Interviewer: What chemical problem does this site pose?

Designer: The target, a DUF4326 domain-containing protein from Actinomycetes, presents aromatic and small side chains beside acidic ones. A binder has to cover greasy surface without leaving those charges cut off from water and unpaired. Every structure and outcome here is computed, with effects judged by scoring the modelled interface and nothing measured in a lab.

Interviewer: The target sequence is: MAPRRIQLRRAAGWRKPEGAVVVARPTRWGNPFRIEPKLGHDRDWAVASFRAFLADPESADLDYPSRDEIRAELAGKDLACWCPLSGPCHADVLLEIANGTD

The starting binder, a nanobody, is: QLQLVESGGGLVQPGGSLRLSCEASGFTDSYYAIGWYRQAPGKQRELVAYIIGSEPILYADSVKGRFTISRDNAKNTVYLQMNSLRPEDTAIYYCAKIDFSRSGPLEIYWGKGTPVTVSS

Here is the predicted structure of the unmutated complex.
Amino acid sequence: MAPRRIQLRRAAGWRKPEGAVVVARPTRWGNPFRIEPKLGHDRDWAVASFRAFLADPESADLDYPSRDEIRAELAGKDLACWCPLSGPCHADVLLEIANGTD
Amino acid sequence: QLQLVESGGGLVQPGGSLRLSCEASGFTDSYYAIGWYRQAPGKQRELVAYIIGSEPILYADSVKGRFTISRDNAKNTVYLQMNSLRPEDTAIYYCAKIDFSRSGPLEIYWGKGTPVTVSS
């Protein structure tokens, strides 16, 4: 099975599947581009910024895990975040980088 | 000291064009998440256009097809080319640098703004 995005839930009895990695804030995998509606920074902005940021070699002085670290630690693993599966999530970007689909 | 200086604002008739410049100085890296924002009187500041490196990332729906964000070859100036200007484009235009390379919260460093008036 190809690795996929999983939506975290707060429901009683729900448990994260074994081996899935939480990529939501405050983990080190969280998206540093915060949603800020007052500035027009919505979810599309946050995910597009994250994708472009990690793709840009001139942004190597980042406070975020490198593309090599993402591959080493997240390849082959399902990634869990709070974002609805029907919409975009930075976890999609991490899946693409970790599994060579970018 | 890090500075962002906007220029190129002014008074223009509807249908006219302006080119805004955002010149960055005091930065020691080639670091380039730059946004253009605007704020009309009594309204919230809104994102207009956004560029990372040399790649335009986003435009507000209200300006798509009319505005173009770009960066010069020296990498110290970001432009906003504004064509087919309308009265509703009247605002103070700000550039902002978004700093992603640090621990902690996302930081936004604002310019002082350049006013644009589109009026008959």

Numbering runs sequentially along each chain, with no antibody scheme. What happens with the binder mutant Phe100Ile+Ser101Asp?

Designer: In CDR3, Phe100 rests against target Phe33 and Phe53, while Ser101 has no lasting partner. The mutant is predicted to bind worse, so the starting design remains the baseline, the best so far on which each mutant is built. No reliable pose emerges. Losing ring-to-ring packing could be responsible, as could adding an acid near an acidic surface.

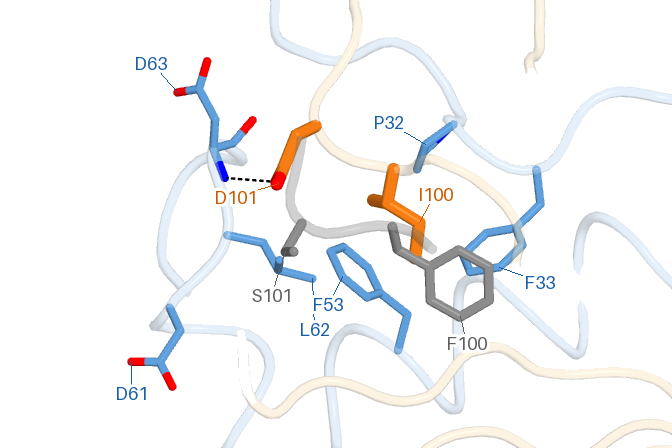
Phe100Ile+Ser101Asp near target Phe33, Phe53 and Asp63, with old side chains gray, new ones orange and target residues blue. Here and below, any dashes link polar atoms that lie close in one sampled model; the text goes by what most predictions agree on, which may be fewer bonds.

Interviewer: What about Ile52Lys+Arg102His?

Designer: Ile52 in CDR2 lies on the target helix at Ser49 and Ala52, and Arg102 in CDR3 grazes target Asp63. The predicted effect is strongly negative. The binder's placement becomes uncertain, but a lysine charge would plausibly be costly against that uncharged patch.

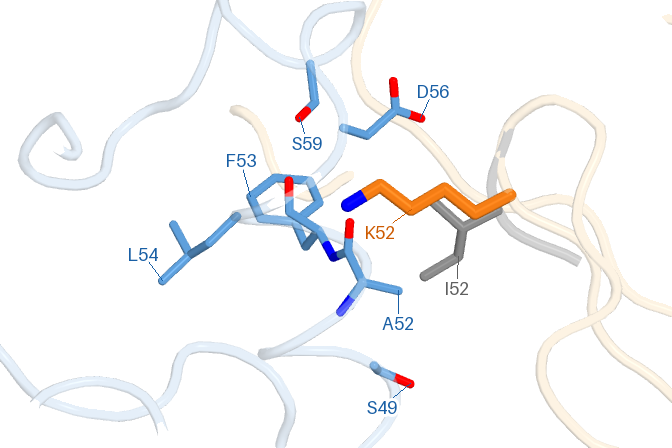
Ile52Lys laid onto the earlier pose, beside target Ser49, Ala52 and Phe53.

Interviewer: And Arg102Gln+Gly104Leu, both in CDR3?

Designer: Arg102 has only that brush with target Asp63, and Gly104 has no consistent contact. This mutant is predicted to bind better and becomes the baseline. Gln102 finds no regular partner, while Leu104 settles on target Pro32. Covering proline's nonpolar ring is a likely benefit, though the swaps aren't tested separately.

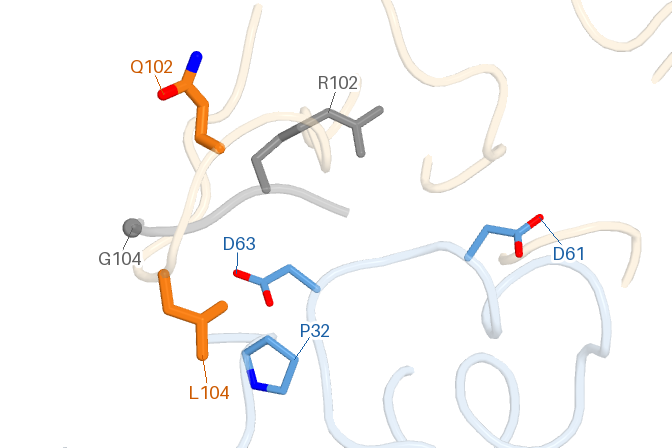
Arg102Gln+Gly104Leu with target Pro32, Asp61 and Asp63.

Interviewer: How does Ile98Val+Phe100Ile fare?

Designer: Ile98 in CDR3 touches target Phe33, and Phe100 now meets target Phe33, Phe53 and Leu62. There is a large predicted loss. Ile100 keeps those partners, but Val98 falls short of the target. The binder also loses its Arg71 salt bridge to target Glu58 and its Leu106 contact with target Pro32. Two smaller side chains probably leave the aromatic patch underfilled.

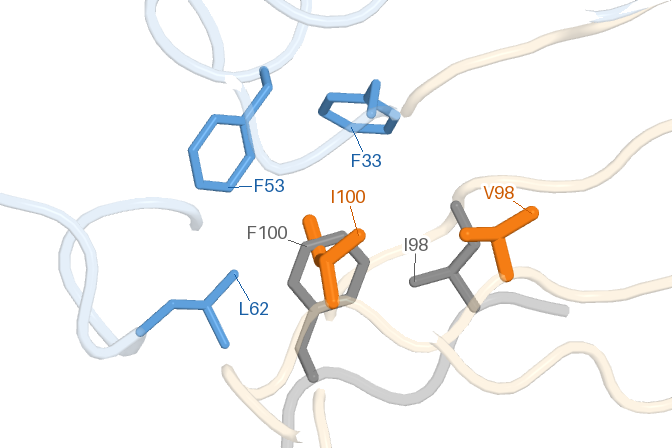
Ile98Val+Phe100Ile with target Phe33, Phe53 and Leu62.

Interviewer: What does Ile52Leu+Leu106Gln do?

Designer: In this baseline Ile52 sits among target Phe33, Ser49, Ala52 and Phe53, and Leu106 in CDR3 covers target Pro32. The mutant is far inferior by the score. With no dependable pose, I can only suggest that leucine's different branching fits poorly, or that glutamine is too polar for the proline.

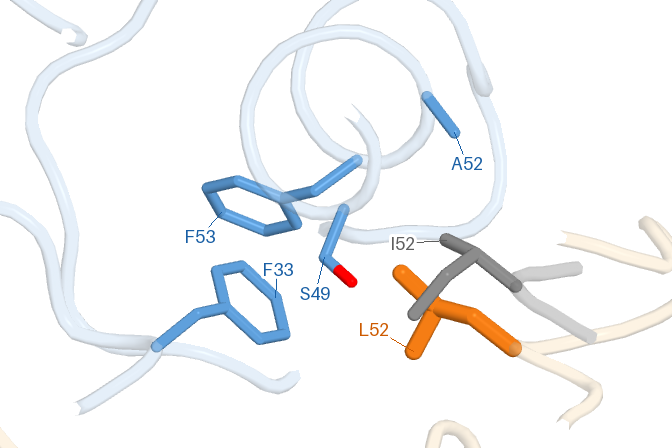
Ile52Leu among target Phe33, Ser49, Ala52 and Phe53.

Interviewer: And Ile52Leu+Gly53Ser?

Designer: Ile52 has those same neighbours, and the adjacent Gly53 skims target Asp56. This pair is predicted to be strongly deleterious. Ser53 hydrogen-bonds to target Asp56 and Glu58, but Leu52 loses target Phe33 and Ser49. The binder's Arg71 salt bridge goes too, as does its Leu47 contact with target Gly40. Both Leu52 mutants suggest that shape matters here, although neither isolates it.

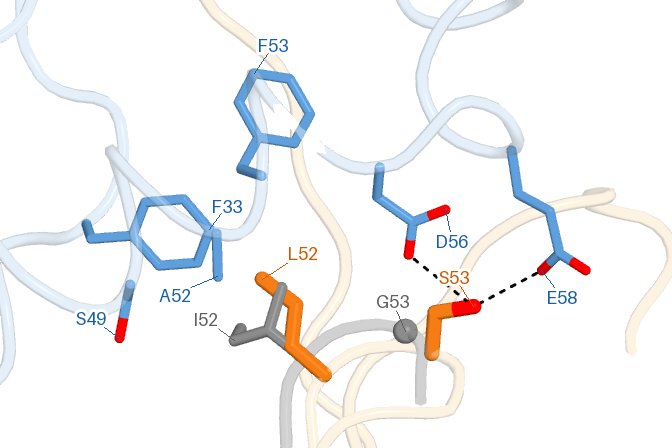
Ile52Leu+Gly53Ser with target Phe33, Ala52, Phe53, Asp56 and Glu58.

Interviewer: What comes of Ala33Leu+Ser103Lys?

Designer: Ala33 in CDR1 just reaches target Phe33, and Ser103 in CDR3 just reaches target Asp63. The predicted effect is negative. Leu33 does press against the ring, and Lys103 forms a salt bridge with the acid. However, binder Leu47 and Ile57 come away from target Gly40 and Ala48, respectively, so the added bulk may lift other parts of the interface.

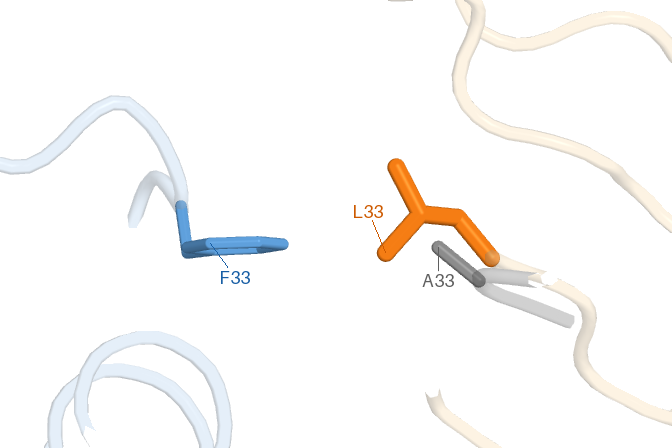
Ala33Leu beside target Phe33.

Interviewer: How about Phe100Tyr+Ser103Met?

Designer: Phe100 nestles among target Phe33, Phe53 and Leu62, while Ser103 lightly meets target Asp63. The mutant is predicted to bind much worse, and it has no trustworthy pose. Tyrosine's hydroxyl may lack a partner in that greasy cluster, and methionine offers little to an aspartate.

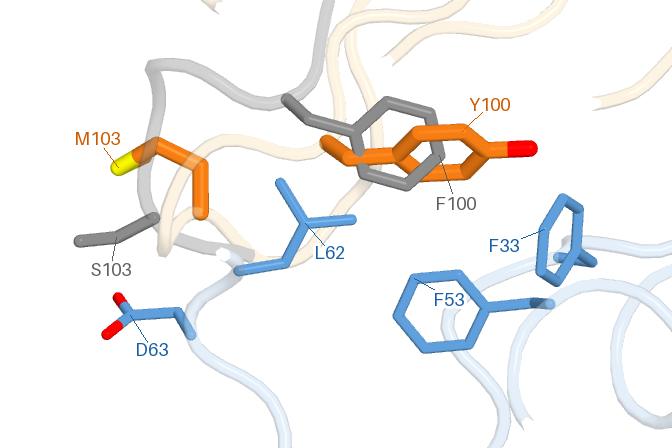
Phe100Tyr+Ser103Met with target Phe33, Phe53, Leu62 and Asp63.

Interviewer: What is the effect of Asp29Phe+Leu58Val?

Designer: Asp29 in CDR1 makes no persistent contact, whereas Leu58 in CDR2 leans on target Trp45. The predicted loss is large, and the pose is unresolved. Valine might be too short to reach the tryptophan, but the new phenylalanine could also disturb CDR1.

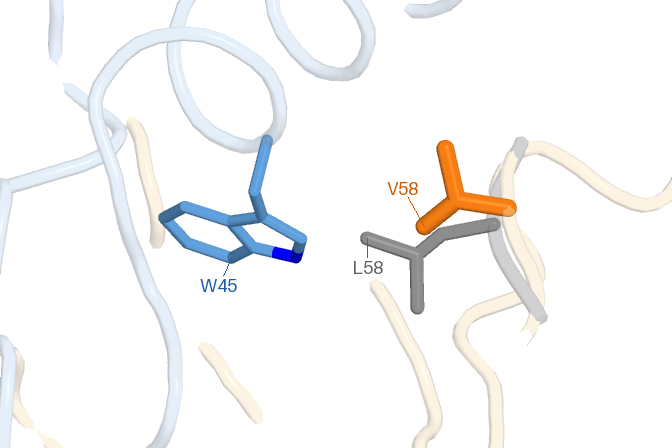
Leu58Val laid onto the earlier pose, next to target Trp45.

Interviewer: And Tyr31Lys alone?

Designer: Tyr31 in CDR1 spreads across target Phe53, Asp56, Glu58, Ser59 and Leu62, with a hydrogen bond to that aspartate. The swap is predicted to be highly deleterious. Lys31 makes salt bridges to both acids and a hydrogen bond to the glutamate's backbone, but the pose shifts. Binder Ile52 and Ile98 leave target Phe33, and binder Arg71 loses its salt bridge. Charge pairing apparently cannot replace the ring's broad packing.

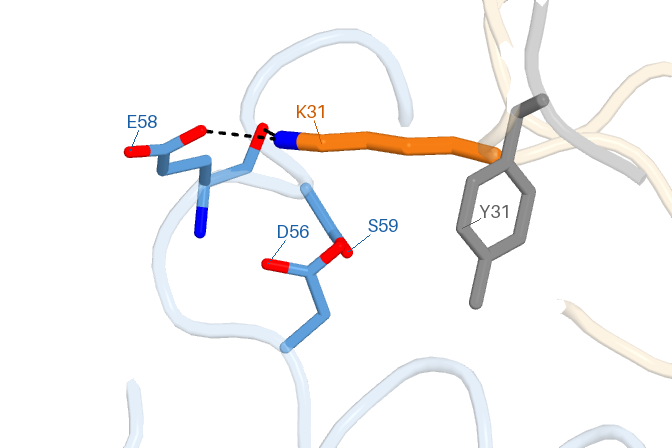
Tyr31Lys with target Asp56, Glu58 and Ser59, the old binder laid onto the new pose.

Interviewer: What about Phe100Glu+Pro105Glu?

Designer: Phe100 occupies the target's Phe33, Phe53 and Leu62 cluster, and Pro105 in CDR3 brushes target Arg25 and Arg34. By the score, the mutant is far inferior. No convincing arrangement appears. Burying a carboxylate among nonpolar groups is probably expensive, and removing proline may loosen the loop.

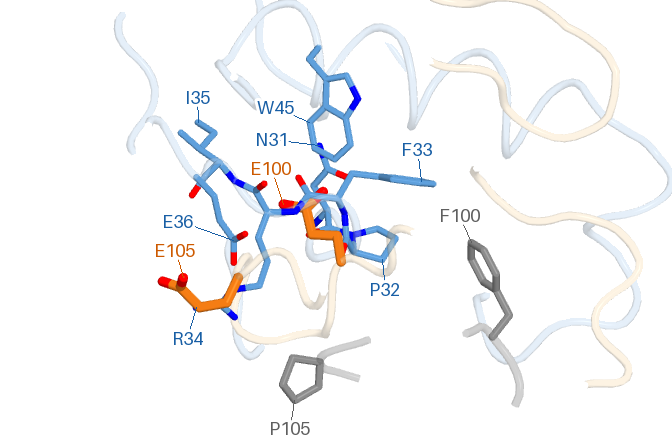
Phe100Glu+Pro105Glu laid onto the earlier pose, near target Pro32, Phe33 and Arg34.

Interviewer: How does Leu104Met compare?

Designer: Leu104 lies against target Pro32. The predicted effect is sharply negative, with no well-defined pose. Flexible methionine may fit less snugly than branched leucine. Still, the starting design manages with glycine here, so that contact alone doesn't explain the size of the drop.

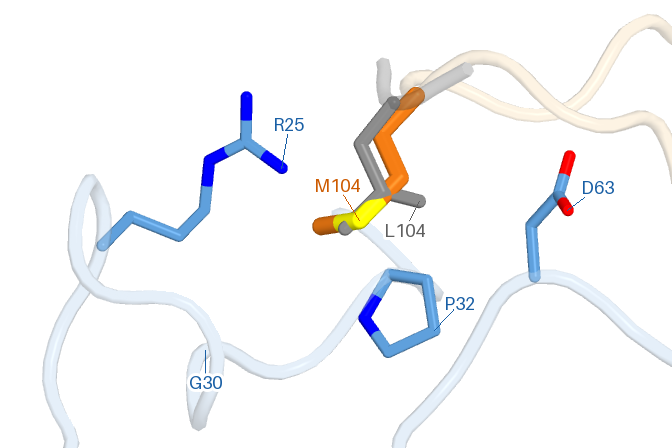
Leu104Met with target Arg25, Gly30, Pro32 and Asp63.

Interviewer: And Ile52Thr+Leu106Asp?

Designer: Ile52 contacts target Phe33, Ser49, Ala52 and Phe53, and Leu106 contacts target Pro32. This mutant is predicted to bind far worse. Its placement is too uncertain to read, but both swaps bring polar groups to largely nonpolar surfaces, where shedding water probably earns little in return.

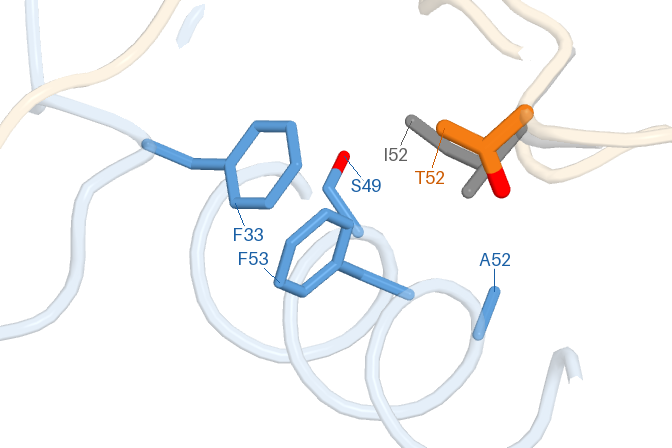
Ile52Thr laid onto the earlier pose, among target Phe33, Ser49, Ala52 and Phe53.

Interviewer: What happens with Ile57Leu+Phe100Arg?

Designer: Ile57 in CDR2 rests on target Ala48 and Ser49, and Phe100 on target Phe33, Phe53 and Leu62. The result is a large predicted loss. Leu57 keeps the same partners. Arg100 still touches target Leu62, but trades the rings for a salt bridge to target Asp61 and a hydrogen bond to the backbone of target Glu58. Binder Tyr31 and Ile52 also lose some packing, which the new polar links seemingly cannot repay.

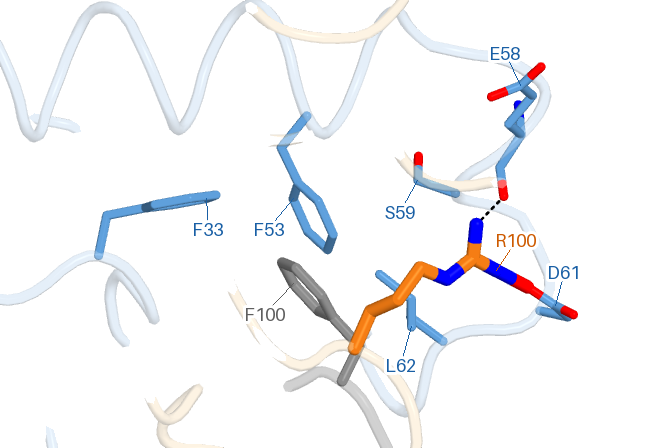
Phe100Arg with target Phe33, Phe53, Glu58, Asp61 and Leu62.

Interviewer: What does Ile52Val do?

Designer: Ile52 sits between target Phe33 and the helix bearing target Ser49, Ala52 and Phe53. The swap is predicted to be beneficial and joins the baseline. Val52 keeps all those neighbours, while binder Ala33 gains packing against target Phe33 and binder Ile57 against target Trp45. Valine keeps isoleucine's nonpolar, beta-branched character with one carbon fewer, which may let the surfaces close together.

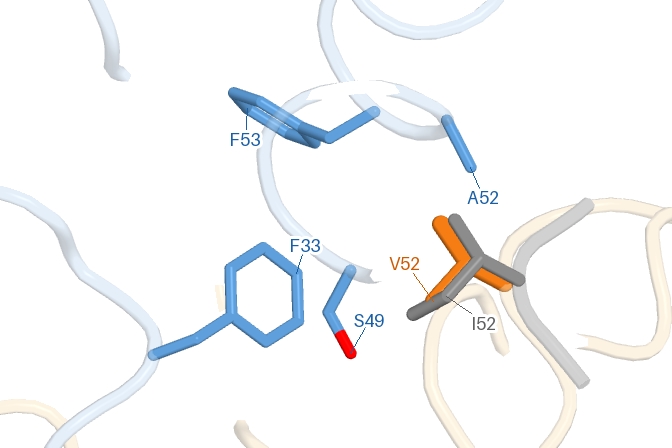
Ile52Val among target Phe33, Ser49, Ala52 and Phe53.

Interviewer: How about Tyr31Phe+Gln102Arg?

Designer: In the new baseline, Tyr31 no longer holds a stable contact, and Gln102 grazes target Asp63. This is a predicted gain, so both swaps carry forward. Phe31 lies across target Phe53, Asp56, Glu58, Ser59 and Leu62, while the restored Arg102 has no fixed partner. The ring may seat more easily without its hydroxyl, though arginine's charge could also help near this acidic surface.

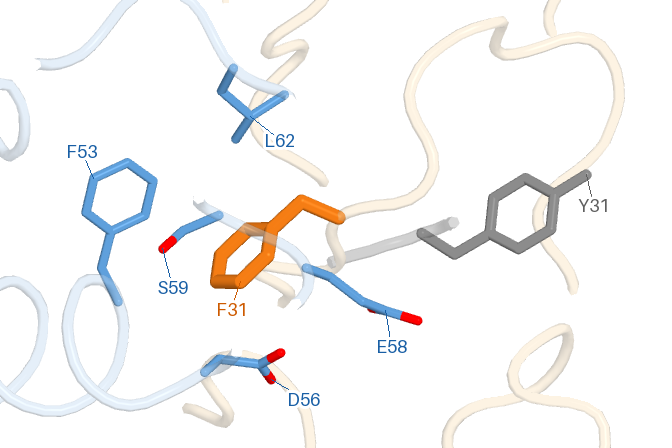
Tyr31Phe with target Phe53, Asp56, Glu58, Ser59 and Leu62, the old binder laid onto the new pose.

Interviewer: And Val52Pro+Glu55Ile, in CDR2?

Designer: Val52 now touches target Ser49, Ala52 and Phe53, and Glu55 leans on that same alanine. The mutant is predicted to bind much worse. The pose moves, leaving Pro52 only skimming target Ala48 and Ala52, and Ile55 just reaching target Arg51. Binder Ile98 switches from target Phe33 to Trp45. Proline's constrained backbone may reshape CDR2, but either swap could contribute.

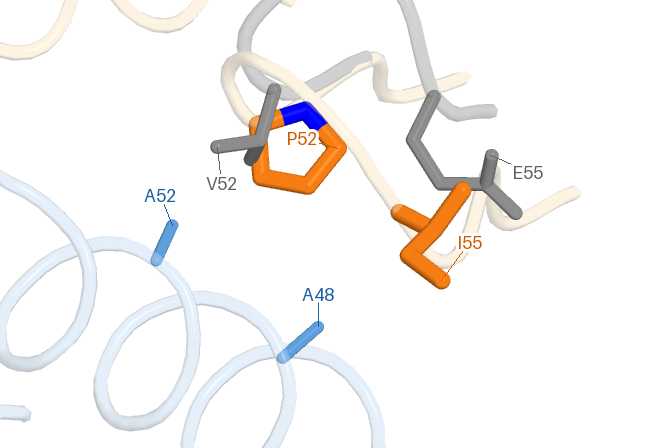
Val52Pro+Glu55Ile with target Ala48 and Ala52, the old binder laid onto the new pose.

Interviewer: What about Ser103Gly+Pro105Asp?

Designer: Ser103 hydrogen-bonds to target Asp63, and Pro105 has no sustained contact. The pair is predicted to be neutral, and the baseline stays. Neither new residue engages the target, although binder Leu104 picks up target Tyr64. Perhaps the hydrogen bond is worth little, or the new packing offsets its loss.

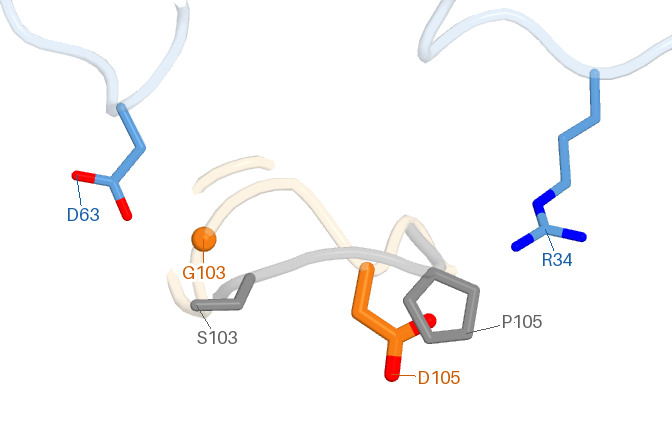
Ser103Gly+Pro105Asp with target Arg34 and Asp63.

Interviewer: Which design is best overall?

Designer: The one carrying Tyr31Phe+Ile52Val+Gly104Leu, with binder position 102 back at arginine. It is far superior to the start by the score, and its interface is confidently modelled. Its sequence is: QLQLVESGGGLVQPGGSLRLSCEASGFTDSFYAIGWYRQAPGKQRELVAYIVGSEPILYADSVKGRFTISRDNAKNTVYLQMNSLRPEDTAIYYCAKIDFSRSLPLEIYWGKGTPVTVSS

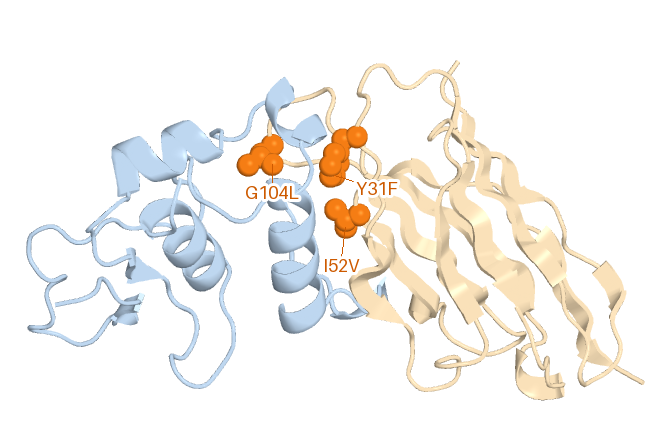
The whole final complex, target pale blue and binder pale orange, with side chains that differ from the start as orange spheres.

Interviewer: So what does this target want from a binder?

Designer: The predictions favor closely fitted nonpolar packing around target Phe33, Phe53 and Leu62. On the binder, that means phenylalanines at 31 and 100, a compact valine at 52 and isoleucine at 98. They also favor binder Leu104 against target Pro32, and keeping binder Leu106. Binder Tyr50, Ile57 and Leu58 cover target Trp45, while framework Tyr37, Leu47 and Trp110 meet target His41, Gly40 and Leu39, respectively. Binder positions 103 and 105 look more forgiving.

The predictions argue against charge at binder positions 31, 52 and 100, even where salt bridges form, and against assuming that similar side chains are interchangeable, such as methionine for leucine at 104. Much of this rests on paired swaps, but the pattern favors adding a contact only when the surrounding packing survives.